The target is an ADP-ribosylglycohydrolase from Rhodopirellula.

Target sequence: MPQPSPSSELPDHHCPVCGSKQRVFLRYPWYICKECLALAEDGDGRRLEFGNVSFSGGFCFGYADEPDTASRVCGSVFCLIHHRPVYVTEARFGGIVAQPLTSSHTEGMHLYDNVDLTRRTTT

Starting nanobody, numbered sequentially along the chain: QVQLQESGGGLVQAGDSLRLSCAASGRNISQYLLGWFRQAPGKEREFVAGIGRLRGLTHYADFVKGRFTISRDNVKNTVYLQMNSLKPEDTAVYYCAAADEYGSDADDPRYIYWGQGTQVTVSS

Predicted structure:
Amino acid sequence: MPQPSPSSELPDHHCPVCGSKQRVFLRYPWYICKECLALAEDGDGRRLEFGNVSFSGGFCFGYADEPDTASRVCGSVFCLIHHRPVYVTEARFGGIVAQPLTSSHTEGMHLYDNVDLTRRTTT
Amino acid sequence: QVQLQESGGGLVQAGDSLRLSCAASGRNISQYLLGWFRQAPGKEREFVAGIGRLRGLTHYADFVKGRFTISRDNVKNTVYLQMNSLKPEDTAVYYCAAADEYGSDADDPRYIYWGQGTQVTVSS
């Protein structure tokens, strides 16, 4: 008779950007590791940084090359890692999570207070 | 896992200043959202001050009213709370806290690491 597997026997998870093995996180499948998230850029190649606003949560981002400029509070960001679109937001119970951008991220509450940084600035 | 140890508490008079320290070990504090909480007898633990990983942004509870300053020293792996113009109502156990925004050591991004606390007593 088949037995349900214990949670400690779940398949390994790998960062979808670098392939590094990492802990499974069932709420956020295919999450991007923090080393790869540190590579996030806007459409002009400017490096982004993300954080929570406070211990009670909230999400913000800033540009690494503007360290004196206040961070921007928002709900989520579309950005790029190795030229591929990525969705970055606050995790349900706090923290920062990133996933490859999929159609599920382009609808409903995922777009609330979203900042799309994937496009190049027009010259 | 990060371990946190507070120090610098004690008995002081109203109007005095006191500096709390929180020494971290096991992990580098540059990876964490850092803060101070306090708990007075018979009350729930309450937020005092926080310093973010991004830009070092600081946040304070309303009751602080500019009297306290949080800071960190990533080289010494230490978080500080400078408390000025202390009042008897500031009497509490003060706890250092660290949250891993990326969940790298805890599998839950909400996990908060706590120190054991240091007592601050302000007499009138």
């Amino acid at each position: 008779m088949p037995q349900p597997s214990p949670s400690s026997e779940l398949p390994d998870h790998h960062c979808p950007v670098c392939g590094s093995k990492q802990r499974v996180f069932l709420r956020y499948p295919w999450y991007i590791c923090k080393e790869c998230l540190a590579l996030a850029e806007d459409g002009d190649g400017r490096r982004l940084e993300f954080g929570n606003v406070s211990f009670s949560g909230g999400f913000c981002f800033g540009y690494a090359d503007e360290p004196d400029t206040a961070s921007r509070v928002c709900g989520s960001v579309f950005c790029l890692i190795h030229h591929r679109p990525v969705y970055v937001t606050e995790a349900r119970f706090g923290g920062i999570v990133a996933q490859p951008l999929t159609s599920s991220h382009t609808e409903g509450m995922h777009l609330y207070d979203n900042v799309d940084l994937t496009r190049r600035t027009t010259t | 896992q990060v371990q946190l140890q507070e120090s610098g508490g004690g008995l002081v008079q109203a109007g005095d200043s006191l500096r709390l320290s929180c020494a971290a070990s096991g992990r580098n504090i540059s990876q964490y959202l850092l803060g101070w909480f306090r708990q007075a007898p018979g009350k729930e633990r309450e937020f005092v001050a926080g310093i973010g990983r991004l830009r070092g942004l600081t946040h304070y509870a309303d009751f602080v009213k500019g009297r306290f300053t949080i800071s960190r020293d990533n080289v010494k792996n230490t978080v500080y709370l400078q408390m000025n113009s202390l009042k008897p109502e500031d009497t509490a156990v003060y706890y250092c806290a660290a949250a891993d925004e990326y969940g790298s050591d805890a599998d839950d991004p909400r996990y908060i690491y706590w120190g054991q606390g240091t007592q601050v007593t302000v007499s009138s």

All structures and effects described here are predictions from a structural model and remain unverified by experiment.

## Trial 1: Asp105Ala

With Asp105Ala, the binder is expected to bind about as tightly. This CDR3 aspartate has no stable target contact, and alanine only grazes target Phe25, Ile96 and Val97. Binder Arg55 and Tyr102 gain hydrogen bonds to the target backbone without evident benefit. The starting design remains the incumbent.

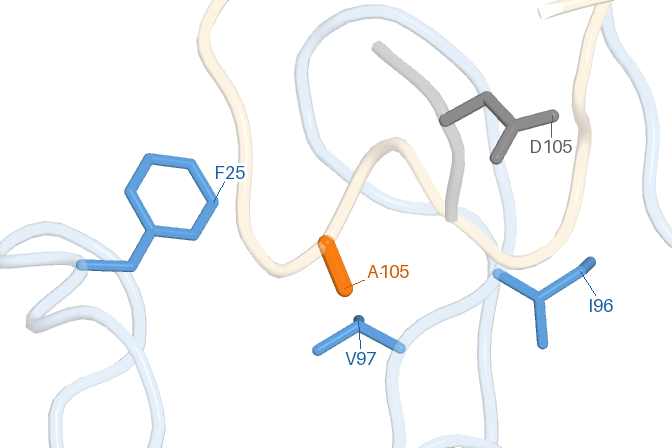
Asp105Ala near target Phe25, Ile96 and Val97, with the old side chain gray, the new one orange and target residues blue. Throughout, dashed lines are the polar contacts of just the one model drawn; the text follows the consensus of the predictions, so the two can differ.

## Trial 2: Leu33Ser and Ala97Phe

Leu33Ser with Ala97Phe appears to impair predicted binding. Leu33 in CDR1 and Ala97 in CDR3 both pack against target Phe55, and the variant cannot be placed reliably. Serine may remove hydrophobic support, or phenylalanine may crowd the target's ring. Neither is retained.

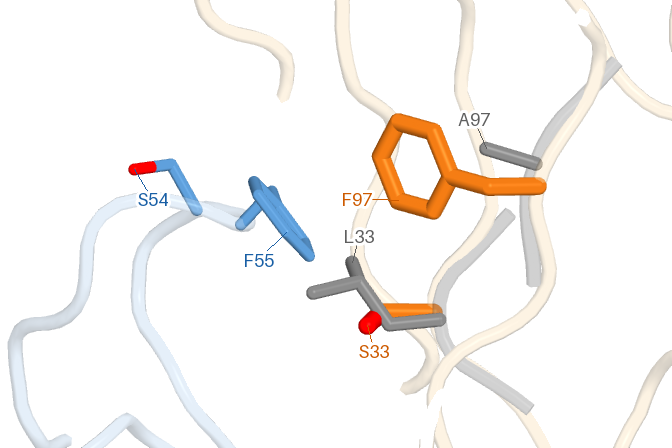
Leu33Ser and Ala97Phe beside target Ser54 and Phe55.

## Trial 3: Glu101His

The Glu101His variant is predicted to be less able to bind the target. The CDR3 glutamate lies against target Gly51 and Asn52, hydrogen-bonds to the Asn52 backbone and pairs its main chain with target Ile96. Histidine yields no dependable pose, perhaps because its ring cannot replace the carboxylate, and is discarded.

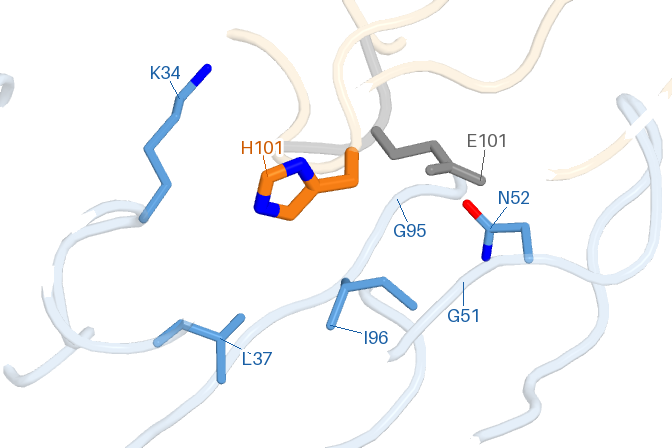
Glu101His near target Gly51, Asn52 and Ile96.

## Trial 4: Leu54Tyr and Pro109Ile

With Leu54Tyr and Pro109Ile, weaker binding is expected. Leu54 in CDR2 rests on target Glu49, Phe50, Cys60 and Phe61, whereas Pro109 in CDR3 has no persistent contact. The variant's placement is uncertain, and either disturbed packing or altered loop shape could be responsible. The incumbent stands.

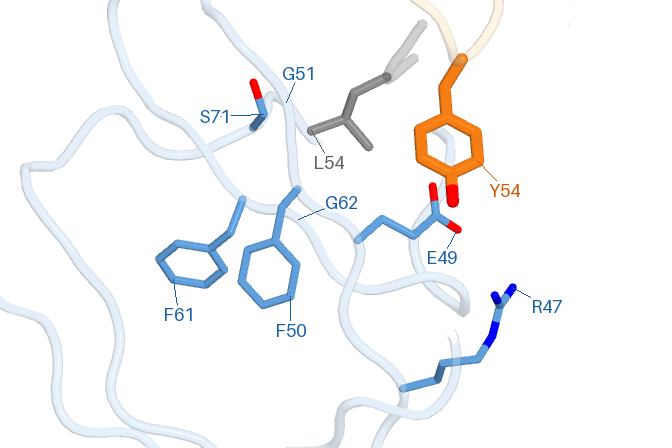
Leu54Tyr, overlaid on the earlier pose, near target Glu49, Phe50 and Phe61.

## Trial 5: Leu54Phe and Leu57Ile

Leu54Phe with Leu57Ile appears to weaken modelled binding, again leaving the pose unresolved. Since Leu57 in CDR2 only brushes target Ser71, the aromatic ring at the closely packed position 54 is the likelier cause. Both substitutions are dropped.

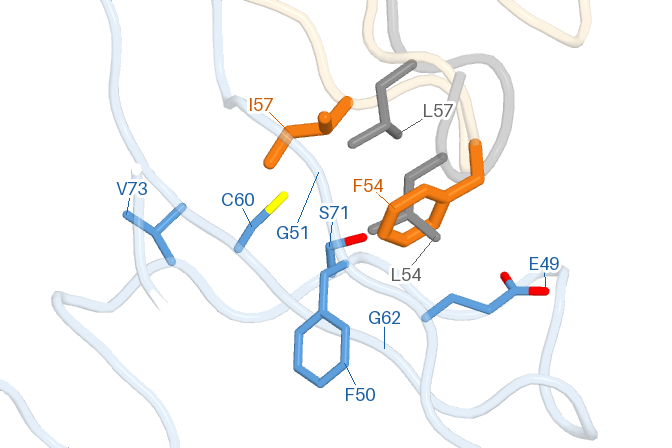
Leu54Phe and Leu57Ile near target Phe50, Cys60 and Ser71.

## Trial 6: Gly52Ala and Glu101Asp

The variant carrying Gly52Ala and Glu101Asp is predicted to be better able to bind. Ala52 in CDR2 lightly touches target Asn52 and Val53, where glycine made no lasting contact, and Asp101 preserves the glutamate's interactions. Binder Arg55 gains hydrogen bonds to the backbone of target Glu66 and Pro67. A stiffer CDR2 or a shorter acidic side chain could each help. The pair enters the incumbent.

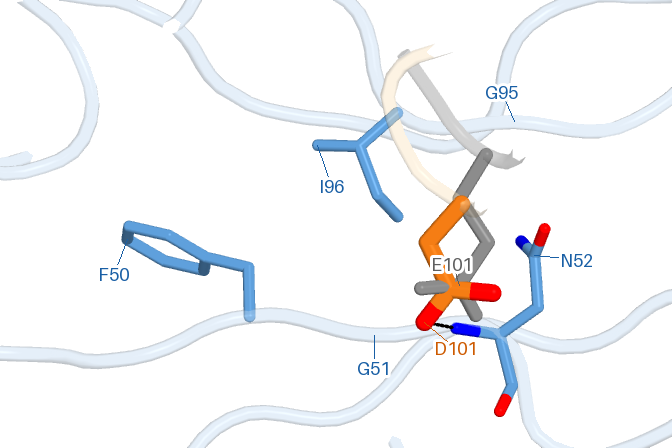
Glu101Asp near target Gly51, Asn52 and Ile96.

## Trial 7: Gly35Val

With Gly35Val, the binder is expected to bind far less tightly. This CDR1 glycine lies at the edge of contact with target Phe55, and valine gives no credible pose. A branched side chain probably fills space the ring needs, so glycine stays.

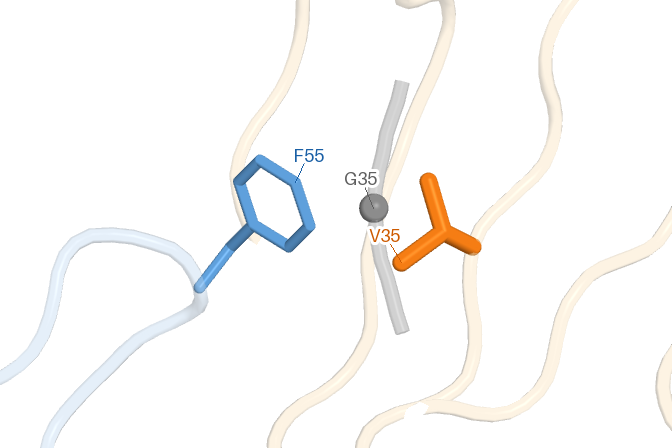
Gly35Val beside target Phe55.

## Trial 8: Arg55Ala

Arg55Ala appears to have little effect on predicted binding. The CDR2 arginine forms a salt bridge with target Glu49 and hydrogen-bonds to the backbone of target Tyr63, Glu66, Pro67 and Thr69; alanine merely packs against target Ala70. Binder Arg53 takes over the salt bridge, which may offset the loss. The incumbent keeps Arg55.

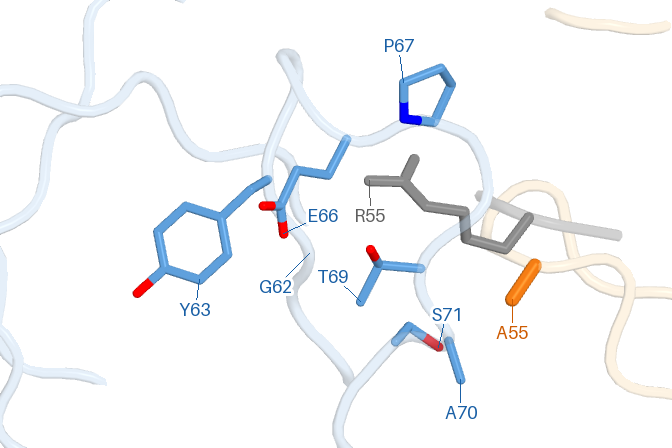
Arg55Ala near target Tyr63, Glu66, Pro67 and Ala70.

## Trial 9: Arg55Ser and Asp105Arg

The variant with Arg55Ser and Asp105Arg is predicted to be much less able to bind. Ser55 only skims target Ser71, while Arg105 presses against the similarly charged target Arg23, and the pose shifts. Because alanine is tolerated at 55, repulsion at 105 is a plausible but unisolated cause. Neither is kept.

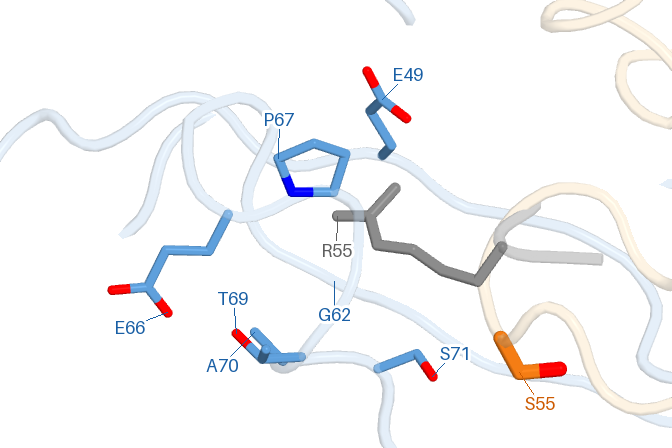
Arg55Ser near target Glu49, Pro67 and Ser71.

## Trial 10: Arg55Tyr and Ser104Val

With Arg55Tyr and Ser104Val, looser binding is expected. Tyrosine packs on target Gly62 and Pro67 and keeps the hydrogen bond to target Tyr63, while binder Arg53 again engages target Glu49. In CDR3, Val104 loses serine's faint contact with target Phe25 and Gly94. These contacts do not clearly explain the decline, and the incumbent is unchanged.

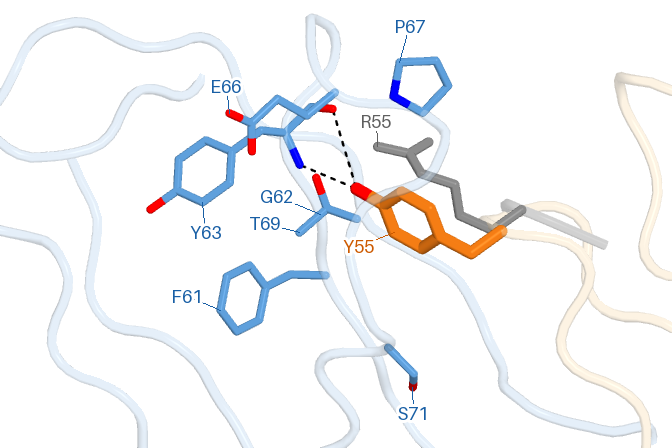
Arg55Tyr near target Gly62, Tyr63 and Pro67.

## Trial 11: His59Asn and Asp105Ala

His59Asn with Asp105Ala appears to improve predicted binding. In CDR2, histidine's packing on target Ser54 gives way to a hydrogen bond from asparagine to the target Val53 backbone. Ala105 settles against target Phe25 and Tyr28, an aromatic surface that should suit a methyl group better than a charge. Asp105Ala alone was neutral in the starting design, so the gain may depend on Asn59 or the changed background. Both are carried forward.

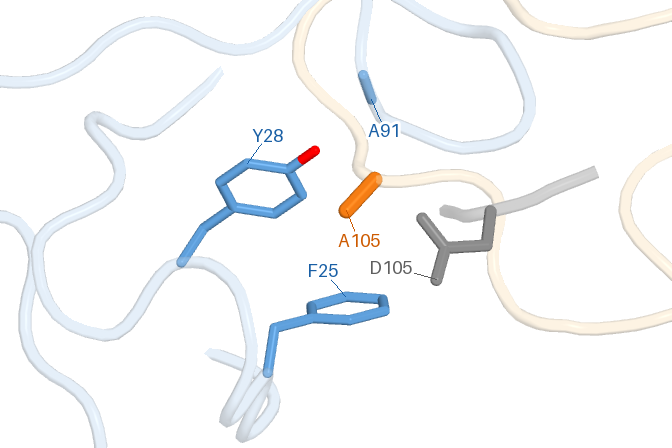
Asp105Ala near target Phe25 and Tyr28, with the old binder overlaid on the new pose.

## Trial 12: Ala97Val

The Ala97Val variant is predicted to be about as able to bind. Valine, like alanine, packs against target Phe55, which gains contact with binder Phe47 but loses binder Ile112. The packing seems to rearrange without improving, and Ala97 stays.

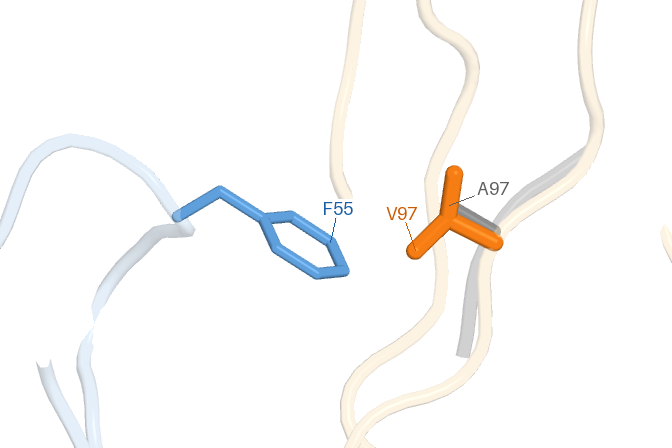
Ala97Val beside target Phe55.

## Trial 13: Tyr102Arg

With Tyr102Arg, the binder is expected to bind far more tightly. Both residues pack against target Lys34, and arginine brings a like charge close to it, so the local contact does not explain the gain. Elsewhere, the backbones of binder Ala105 and Ala106 form hydrogen bonds with target Arg23, and framework Phe47 meets target Phe55. Binder Asp101 loses its packing on target Asn52 and its main-chain pairing with target Ile96. A favorable resettling of CDR3 is one interpretation. This variant becomes the incumbent.

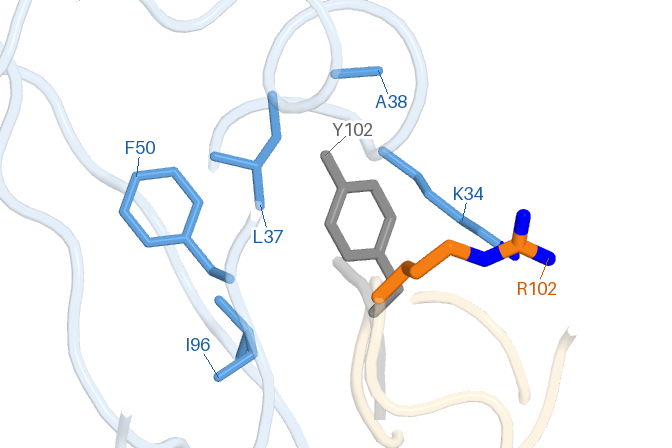
Tyr102Arg near target Lys34, Leu37 and Ile96.

## Trial 14: Ile112Ala

Ile112Ala appears to leave predicted binding essentially unchanged. The CDR3 isoleucine packs against target Phe55, which alanine scarcely reaches, suggesting that the ring's other neighbors suffice. The substitution is not adopted.

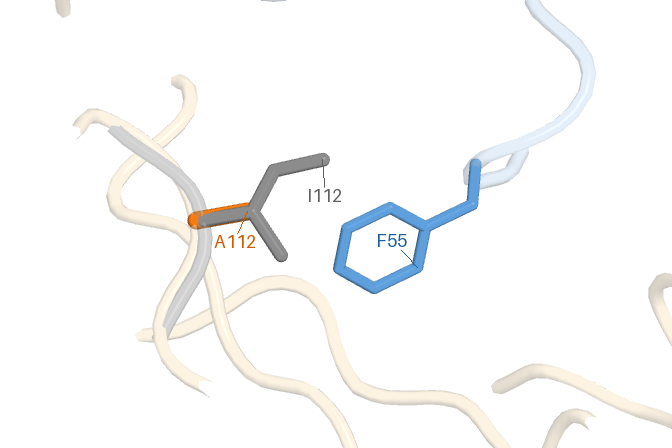
Ile112Ala beside target Phe55.

## Trial 15: Leu33Phe

The Leu33Phe variant is predicted to be far less able to bind. Leucine fits against target Ser54 and Phe55, whereas the variant has no trustworthy placement. The larger, rigid ring probably crowds this site, and Leu33 is retained.

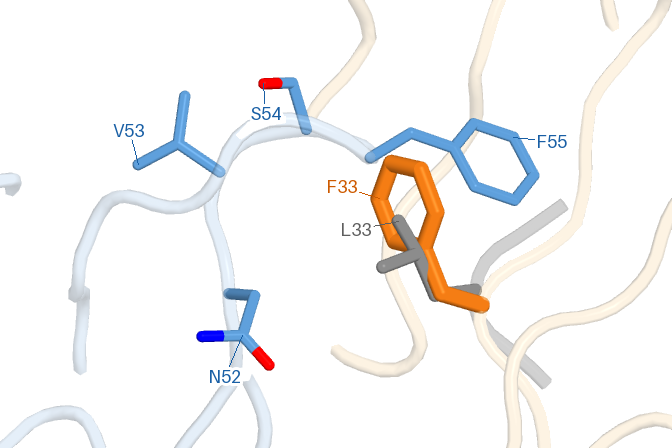
Leu33Phe beside target Ser54 and Phe55.

## Trial 16: Asn59Met and Tyr111Leu

With Asn59Met and Tyr111Leu, much weaker binding is expected. Methionine packs on target Ser54, as asparagine now does. In CDR3, however, Leu111 loses tyrosine's packing on target Gly94 and Gly95 and its hydrogen bond to the Gly95 backbone. The binder's hydrogen bonds to target Arg23 also disappear. Tyr111 may therefore brace the loop, although its role is not isolated. Both are rejected.

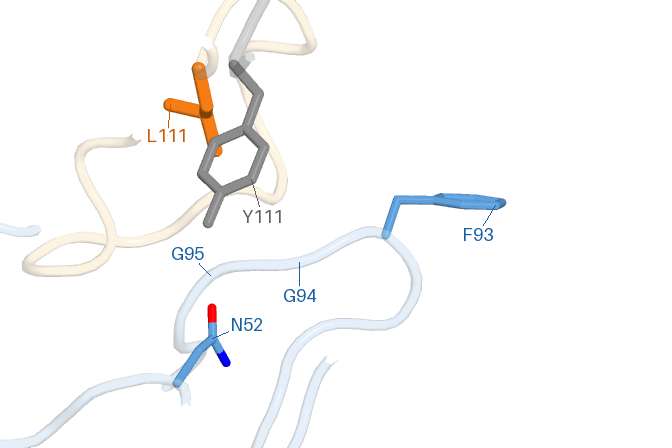
Tyr111Leu near target Gly94 and Gly95.

## Trial 17: Leu54Tyr

Leu54Tyr alone appears to impair predicted binding severely. Tyrosine keeps contact with target Cys60 and Ser71 and adds Gly62, but abandons target Glu49, Phe50 and Phe61. Binder Arg55 loses its salt bridge, and binder Gly103 its main-chain pairing with target Ile96. The ring seems unable to sit where leucine does, consistent with trials 4 and 5. The incumbent stands.

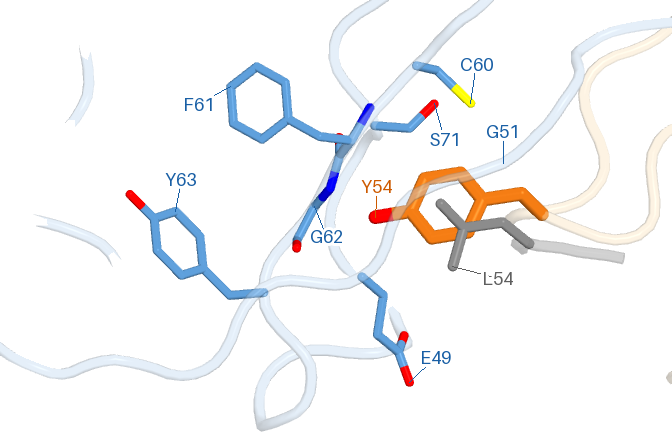
Leu54Tyr near target Glu49, Cys60, Gly62 and Ser71.

## The resulting design

The best design comes from trial 13. It carries Gly52Ala, His59Asn, Glu101Asp, Tyr102Arg and Asp105Ala, has a confidently modelled interface, and is predicted to bind far better than the starting nanobody.

Final sequence: QVQLQESGGGLVQAGDSLRLSCAASGRNISQYLLGWFRQAPGKEREFVAGIARLRGLTNYADFVKGRFTISRDNVKNTVYLQMNSLKPEDTAVYYCAAADDRGSAADDPRYIYWGQGTQVTVSS

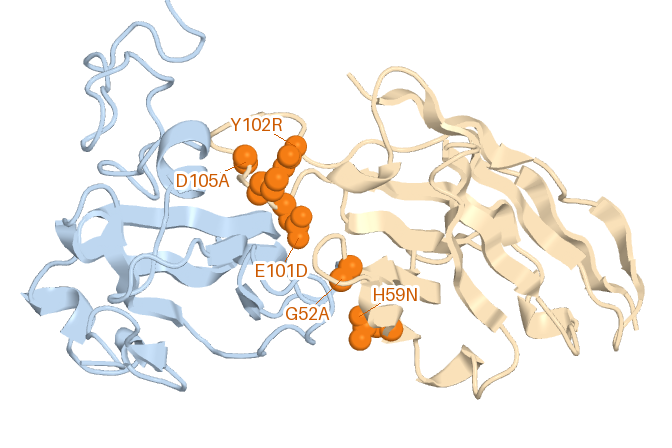
The final complex, with the target pale blue, the binder pale orange and the altered side chains as orange spheres.

## What the target asks of a binder

The predictions favor a hydrophobic pocket around target Phe55, formed by binder Leu33, Phe37, Phe47, Ala97 and Ala99, with Gly35 leaving room. Valine at 97 and alanine at 112 are tolerated, but added bulk at 33 or 35 is best avoided. In CDR2, they favor leucine over aromatic residues at 54, against target Phe50, Cys60 and Phe61. Arg55 can yield to alanine, apparently because binder Arg53 can engage target Glu49 instead. Ala52 and Asn59 are supported only as members of pairs.

In CDR3, the models favor an acidic residue at 101 near target Asn52, arginine at 102 despite nearby target Lys34, and probably tyrosine at 111 against target Gly94 and Gly95. At 105 they favor a small, uncharged side chain that rests on target Phe25 while the backbone bonds to target Arg23; a positive charge there is probably best avoided.